# Designing a nanobody against a bacterial FeoC-domain protein

The target is a bacterial protein containing an HTH-type FeoC transcriptional regulator domain. Its site centers on a beta strand and the loop that follows, with neighboring strands alongside.

Target sequence: MILSELRDYLKQQHRLSLLDMANHFDTNADALRGMLSKWVSKGKVKRIDMGASCGTSCCKCDPAMTEIYEWLDNT

Starting nanobody: QVQLQESGGGSVQAGGSLRLSCVASGSISSIDGRDWYRQAPGKQRELVAGISSDGRTFYGDFVKGRFTISRDNAKNTVYLQMDSLKPEDTAVYYCAALVRVGSNKYEAYWGHGTQVTVSS

The predicted pose of the binder on its target:
């Protein structure tokens, strides 16, 4: 999996869960998280944690689906 | 503290329309975006639509132009207009507020959900 392919996919889709990206690229979620975290620190991507404020346990079936990344266009 | 109230759910026939509302109250200045998710029985919660603070909108692939998210900032309300509803759209629809907790990091605060049922 090439880093530019990950960027282009997320840029095109705008907002994806970590699980969506892992399934699309058939790649380990932890490896993707590492790559995405660098873009978060550089302000290219938002990281959104959906599970921390779910209010119920139903959101915790797969941690990778609770991590959402949104591409920040030209900001 | 952010509080969310969903409304507008109910039962409709296939091909029908519903408009969901999500009113935010409390510490609303900390909200960066508002999303709609849905969860059908036996499935994981999935993104339906979202609107960011800059007004940009996002839709899940299954929406295919049938739903429209919009915002009324004066009322702190986000709407989801659902047209051409199909039985597979049957789910509990949740509003989520995206609250800033760090540099480019956000957490979701969820409403209680509103049931949408589409009959064939």
């Amino acid at each position: 999996m090439i880093l530019s392919e990950l960027r282009d996919y997320l840029k095109q889709q705008h907002r994806l869960s970590l699980l969506d990206m892992a399934n699309h690229f058939d790649t380990n979620a932890d490896a993707l998280r590492g790559m995405l975290s660098k873009w978060v620190s550089k302000g290219k991507v938002k990281r959104i944690d959906m599970g921390a404020s779910c209010g119920t346990s139903c959101c915790k079936c797969d941690p990778a689906m609770t991590e959402i990344y949104e591409w920040l266009d030209n900001t | 503290q952010v509080q969310l109230q969903e409304s507008g759910g109910g039962s409709v026939q296939a091909g029908g329309s519903l408009r969901l509302s999500c009113v935010a109250s409390g510490s609303i200045s900390s909200i960066d975006g508002r999303d709609w998710y849905r969860q059908a029985p036996g499935k994981q919660r999935e993104l339906v639509a979202g609107i960011s603070s800059d007004g940009r909108t996002f839709y899940g692939d299954f929406v295919k132009g049938r739903f429209t998210i919009s915002r009324d900032n004066a009322k702190n309300t986000v709407y989801l207009q659902m047209d051409s509803l199909k039985p597979e759209d049957t789910a509990v629809y949740y509003c989520a507020a995206l609250v800033r907790v760090g540099s480019n990091k956000y957490e979701a605060y969820w409403g209680h959900g509103t049931q949408v049922t589409v009959s064939s």

Numbering is sequential along each chain, without antibody-specific conventions. All structures and outcomes here are computed, and none is measured. Each design mutates the working design, the best so far, and is compared with it.

## The binder's CDR loops

How does binding shift, if at all, with Phe58 to Ile and Asn104 to Pro? In CDR2, Phe58 rests against the target's Arg15 and Glu70. In CDR3, Asn104 touches the target's Lys46 and hydrogen-bonds to the backbones of Val40 and Arg47.

Predicted binding shifts downward, and no reliable pose emerges. Proline lacks a backbone NH and may disturb the pairing with Arg47, though either mutation could be responsible.

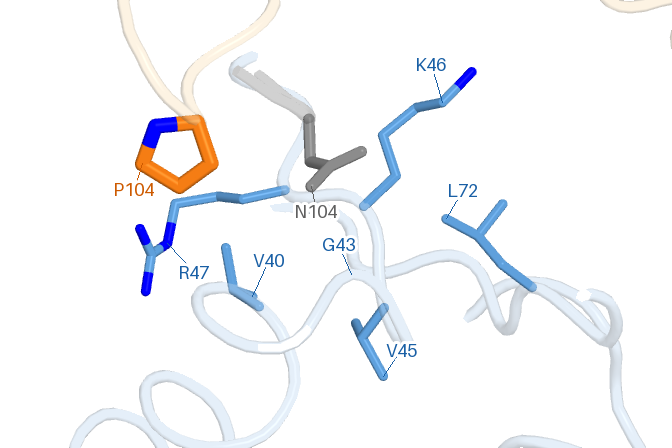
Asn104 to Pro near the target's Val40, Lys46 and Arg47, with the old side chain gray, the new one orange and target residues blue. The close-ups each come from a single predicted structure, whose polar contacts are dashed; the text counts only contacts that most of the models share.

What happens to binding with Asp35 to Asn and Ser52 to Glu? Asp35, in CDR1, forms a salt bridge with the target's Arg15, while Ser52, in CDR2, hydrogen-bonds to its Glu70.

Binding probably deteriorates, and the binder's placement becomes uncertain. Asparagine gives up the charge that pairs with Arg15, and glutamate may repel Glu70.

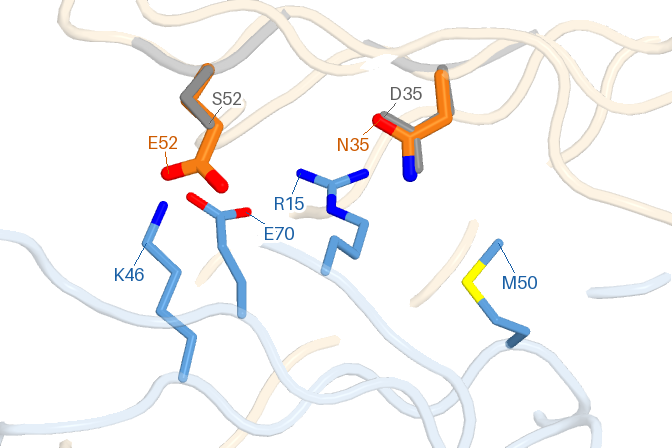
Asp35 to Asn and Ser52 to Glu, overlaid on the earlier pose near the target's Arg15 and Glu70.

Is Asp35 to Tyr, replacing only the partner of the target's Arg15, an upgrade or a downgrade?

It is a large predicted downgrade, with no dependable pose. A bulky neutral ring probably cannot stand in for a short acid.

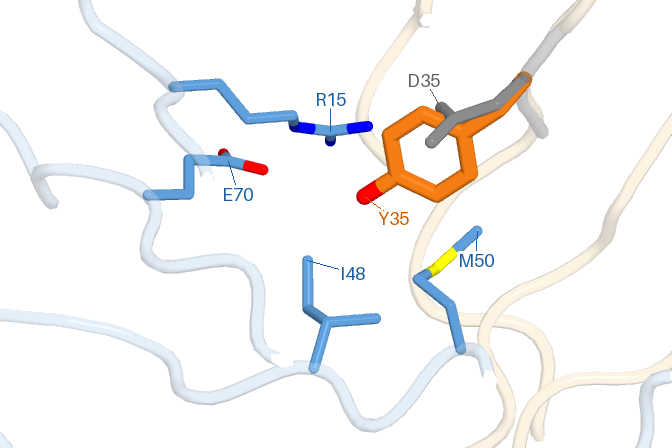
Asp35 to Tyr, overlaid on the earlier pose near the target's Arg15 and Ile48.

Would Lys105 to Glu with Ala108 to Leu give a better binder? In CDR3, Lys105 leans on the target's Val40. Ala108 touches its Met50, and uses its backbone to hydrogen-bond with Asp49 and Ser53.

Yes, the prediction is a better binder, and this becomes the working design. Glu105 packs against Arg47 and forms a salt bridge with it. Leu108 keeps the Asp49 bond and covers Ile48 and Met50, although the Ser53 bond goes and the binder's Leu98 leaves Met50. Both charge pairing and hydrophobic burial may contribute.

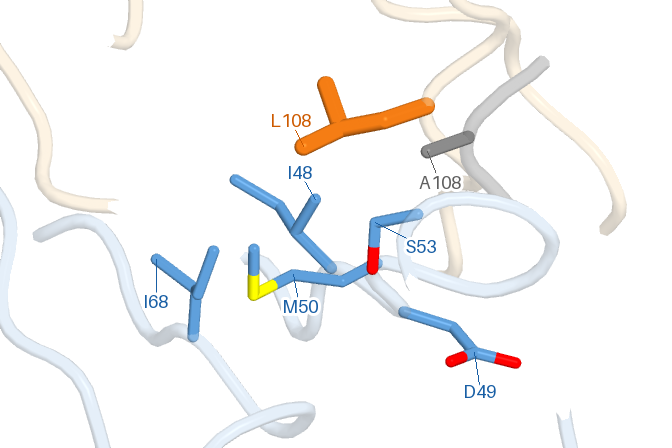
Ala108 to Leu beside the target's Ile48, Asp49 and Met50.

Does binding survive Asp35 to Tyr with Ser52 to Ile intact? Asp35 still pairs with the target's Arg15, while Ser52 now only grazes His14 and Glu70.

No, it is predicted to weaken greatly, leaving no clear pose. Tyr35 alone did similar damage, so this says little about Ile52.

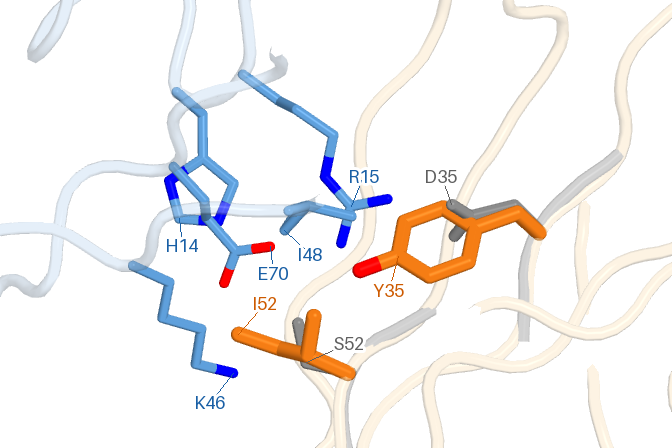
Asp35 to Tyr and Ser52 to Ile, overlaid on the earlier pose near the target's His14, Arg15 and Glu70.

Do Phe58 to Asp and Asn104 to Glu improve, impair or maintain binding? Phe58 lies against the target's His14 and Arg15, and Asn104 bonds to the backbones of Val40 and Arg47.

They likely impair it, and the pose is unresolved. Lost ring packing or a poorly accommodated glutamate could be the cause.

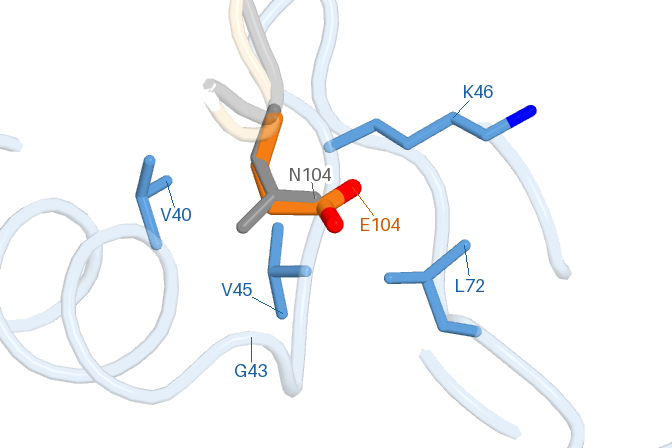
Asn104 to Glu near the target's Val40, Val45 and Lys46.

How does binding shift with Asp35 to Trp and Glu107 to Arg? Asp35 pairs with the target's Arg15, and CDR3's Glu107 sits near the like-charged Asp49.

It shifts sharply downward in the prediction, with no trustworthy pose. Another large ring at 35 is the likely cause, and may mask whatever Arg107 does.

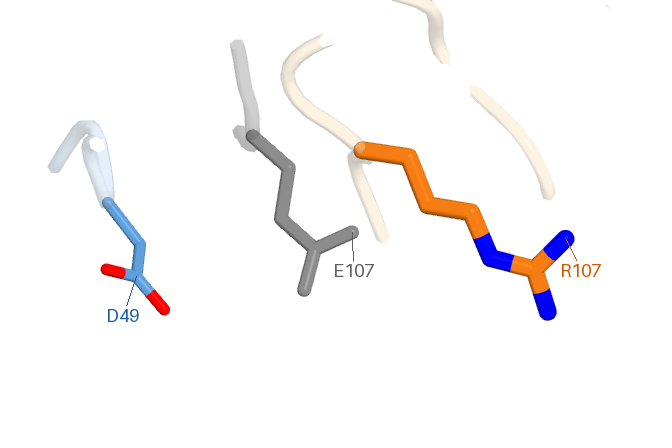
Glu107 to Arg, overlaid on the earlier pose beside the target's Asp49.

## Along the target's strands

What happens when the binder carries Tyr106 to Leu and Leu108 to Phe? Tyr106 packs against the target's Lys46 and Ile48, pairing backbones with Arg47 and Asp49. Leu108 covers Ile48 and Met50 and also pairs with Asp49.

Binding probably deteriorates. Both new residues keep those contacts, and the binder's framework Gln39 gains one with the target's Gly55, so the contacts do not explain the decline.

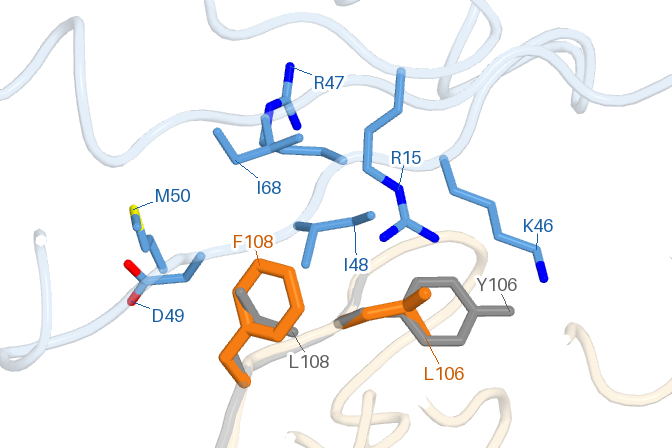
Tyr106 to Leu and Leu108 to Phe along the target's Lys46, Ile48 and Met50.

Is Ser52 to Arg with Arg56 to Val an upgrade or a downgrade? In CDR2, Ser52 brushes the target's His14 and Glu70, and Arg56 forms a salt bridge with its Asp73.

Neither: it is a predicted sideways move, and is not kept. Arg52 pairs with Glu70 but approaches the target's positive Arg15 and Lys46. Val56 makes no lasting contact, while the binder's framework Tyr37 gains a hydrogen bond to Arg15. Gains and losses may cancel.

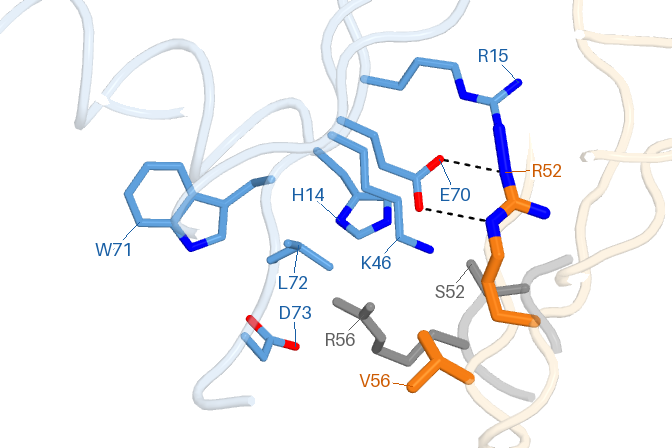
Ser52 to Arg and Arg56 to Val near the target's Arg15, Lys46, Glu70 and Asp73.

Would Glu107 to Arg alone, replacing the acid beside the target's Asp49, give a better binder?

Yes, it is predicted to bind better and joins the working design. Arg107 forms a salt bridge with Asp49, presumably turning repulsion into attraction. This supports blaming Trp35 for the earlier pair's decline.

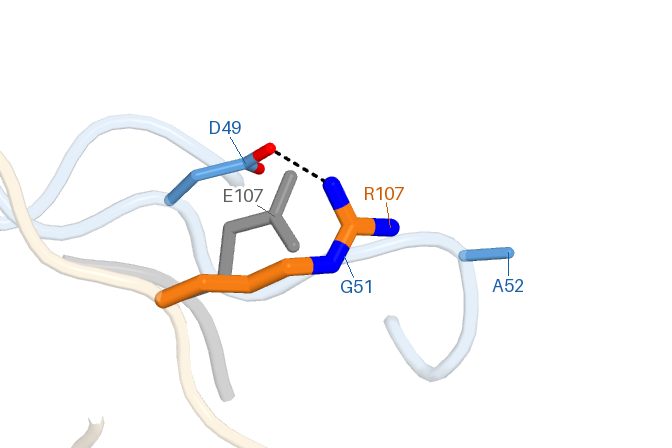
Glu107 to Arg near the target's Asp49, Gly51 and Ala52.

Does binding survive Tyr106 to Met intact? The tyrosine lies across the target's Lys46 and Ile48 and pairs backbones with Arg47 and Asp49.

No, modelled binding weakens. Methionine keeps the same contacts, so they offer no explanation, though a broad, rigid ring may cover this surface better.

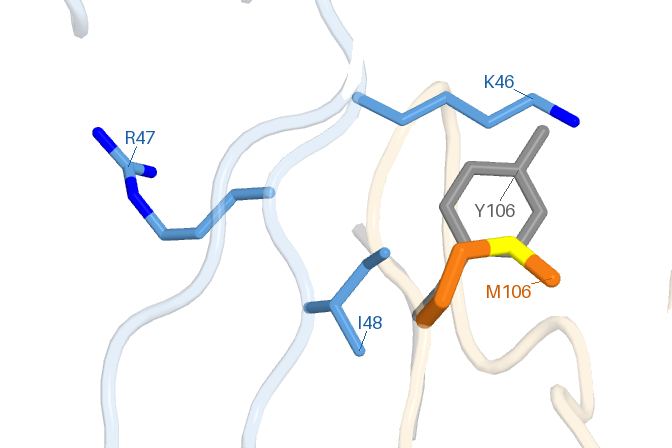
Tyr106 to Met against the target's Lys46, Arg47 and Ile48.

Does Asp35 to Tyr improve, impair or maintain binding now that Arg107 is present? Asp35 still forms its salt bridge with the target's Arg15.

It likely impairs binding severely, again without a credible pose. The CDR3 gains apparently cannot compensate for replacing this acid.

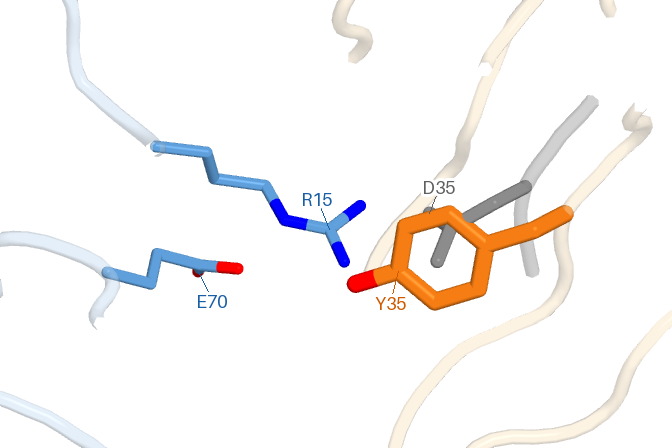
Asp35 to Tyr near the target's Arg15 and Glu70.

How does binding shift with Tyr106 to Gln, which replaces the ring lying on the target's Lys46 and Ile48?

Computed binding shifts downward. Gln106 keeps the backbone bonds and the Lys46 contact but loses Ile48. The binder's Asp32 also loses its salt bridge to Lys46, and Phe58 leaves Arg15. Like leucine and methionine, glutamine may be a poor substitute for a flat aromatic surface.

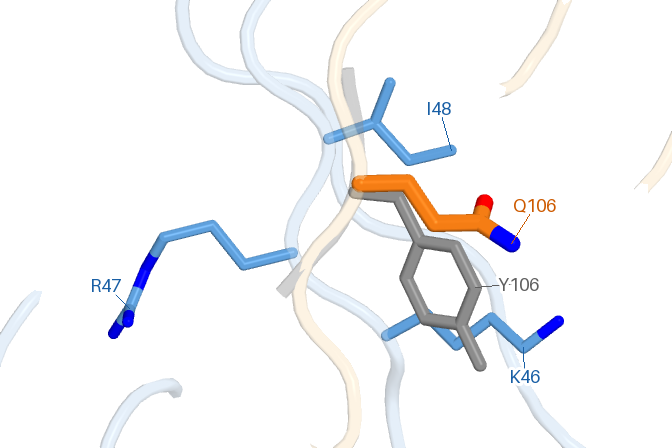
Tyr106 to Gln beside the target's Lys46, Arg47 and Ile48.

## The flanks of the site

What happens to binding with Asn104 to Ile and Leu108 to Gln? Asn104 bonds to the target's backbone at Val40 and Arg47, and Leu108 covers Ile48 and Met50 while pairing with Asp49.

Binding probably deteriorates badly, and no convincing pose remains. Branched isoleucine may fit poorly at 104, and polar glutamine may not suit the hydrophobic patch, but their effects cannot be separated.

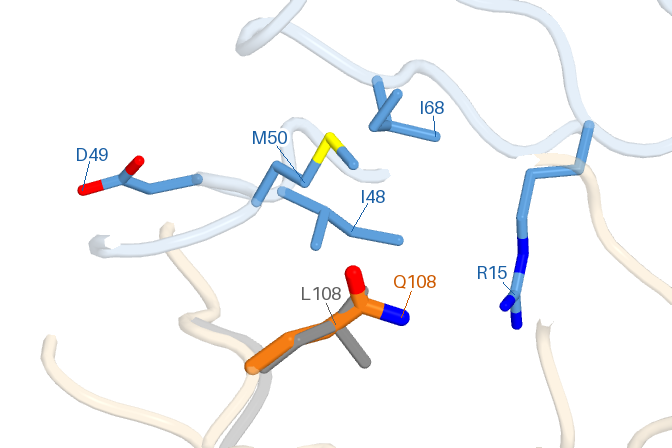
Leu108 to Gln near the target's Ile48, Asp49 and Met50.

Is Arg56 to Asn with Phe58 to His an upgrade or a downgrade? Arg56 now only skims the target's Asp73, and Phe58 rests on His14 and Arg15.

Neither, as predicted binding stays about level, and the working design stands. Asn56 has no consistent partner, and His58 retains only His14. This edge seems fairly tolerant, perhaps because a ring remains at 58.

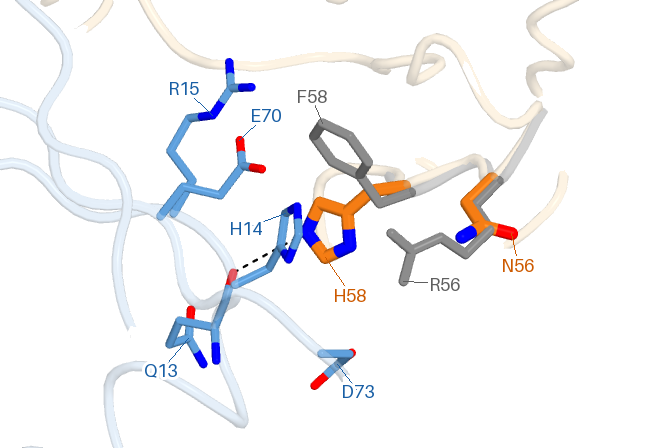
Arg56 to Asn and Phe58 to His near the target's His14, Arg15 and Asp73.

Would Asp54 to Gln with Asn104 to Gly give a better binder? Asp54, in CDR2, has no regular target contact, while Asn104 bonds to the backbones of the target's Val40 and Arg47.

Yes, better binding is predicted, and both mutations are kept. Gln54 just reaches the target's Thr75, and the binder's Arg56 packs against Asp73. Gly104 gives up the Val40 bond but keeps the Arg47 pairing. Glycine may let the loop settle where proline, glutamate and isoleucine might not, but no design tests any of them alone.

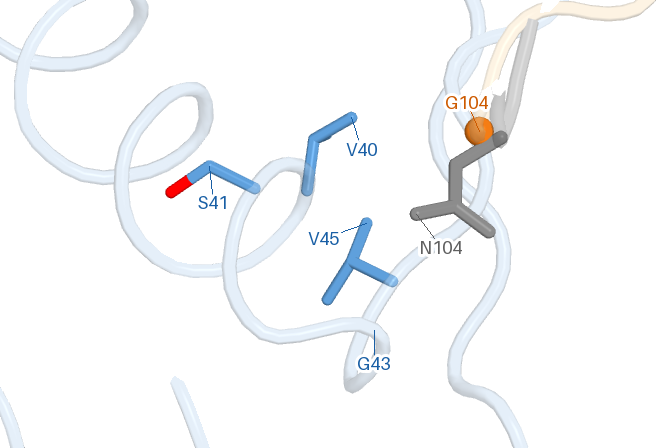
Asn104 to Gly near the target's Val40, Gly43 and Val45.

## The whole interface

The best design overall carries Gln54, Gly104, Glu105, Arg107 and Leu108. It is predicted to bind far better than the start, with moderate confidence in the modelled interface.

Final sequence: QVQLQESGGGSVQAGGSLRLSCVASGSISSIDGRDWYRQAPGKQRELVAGISSQGRTFYGDFVKGRFTISRDNAKNTVYLQMDSLKPEDTAVYYCAALVRVGSGEYRLYWGHGTQVTVSS

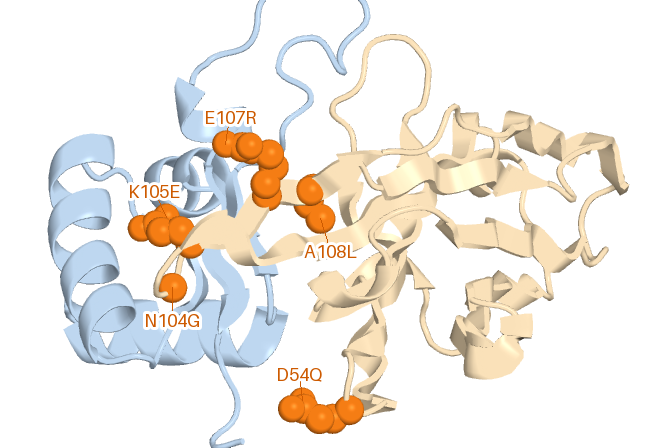
The final complex, with the target pale blue, the binder pale orange and the mutated side chains as orange spheres.

What does this target want from a binder? The predictions favor a CDR3 that pairs its backbone with the target's Arg47 and Asp49 and matches their charges, with an acid at 105 and arginine at 107. They favor tyrosine at 106, over the target's Lys46 and Ile48, and leucine at 108, over Ile48 and Met50. Outside CDR3, they strongly favor aspartate at 35, facing Arg15.

Less certain are glycine at 104, glutamine at 54 and a ring at 58, all examined only in pairs. The binder's Asp32 pairs with the target's Lys46 and its Trp110 lies on Met50, but neither is tested. Position 56 appears forgiving.

The predictions argue against bulky rings at 35, nonaromatic residues at 106 and an acid at 107. More tentatively, they disfavor proline or larger side chains at 104 and a polar residue at 108.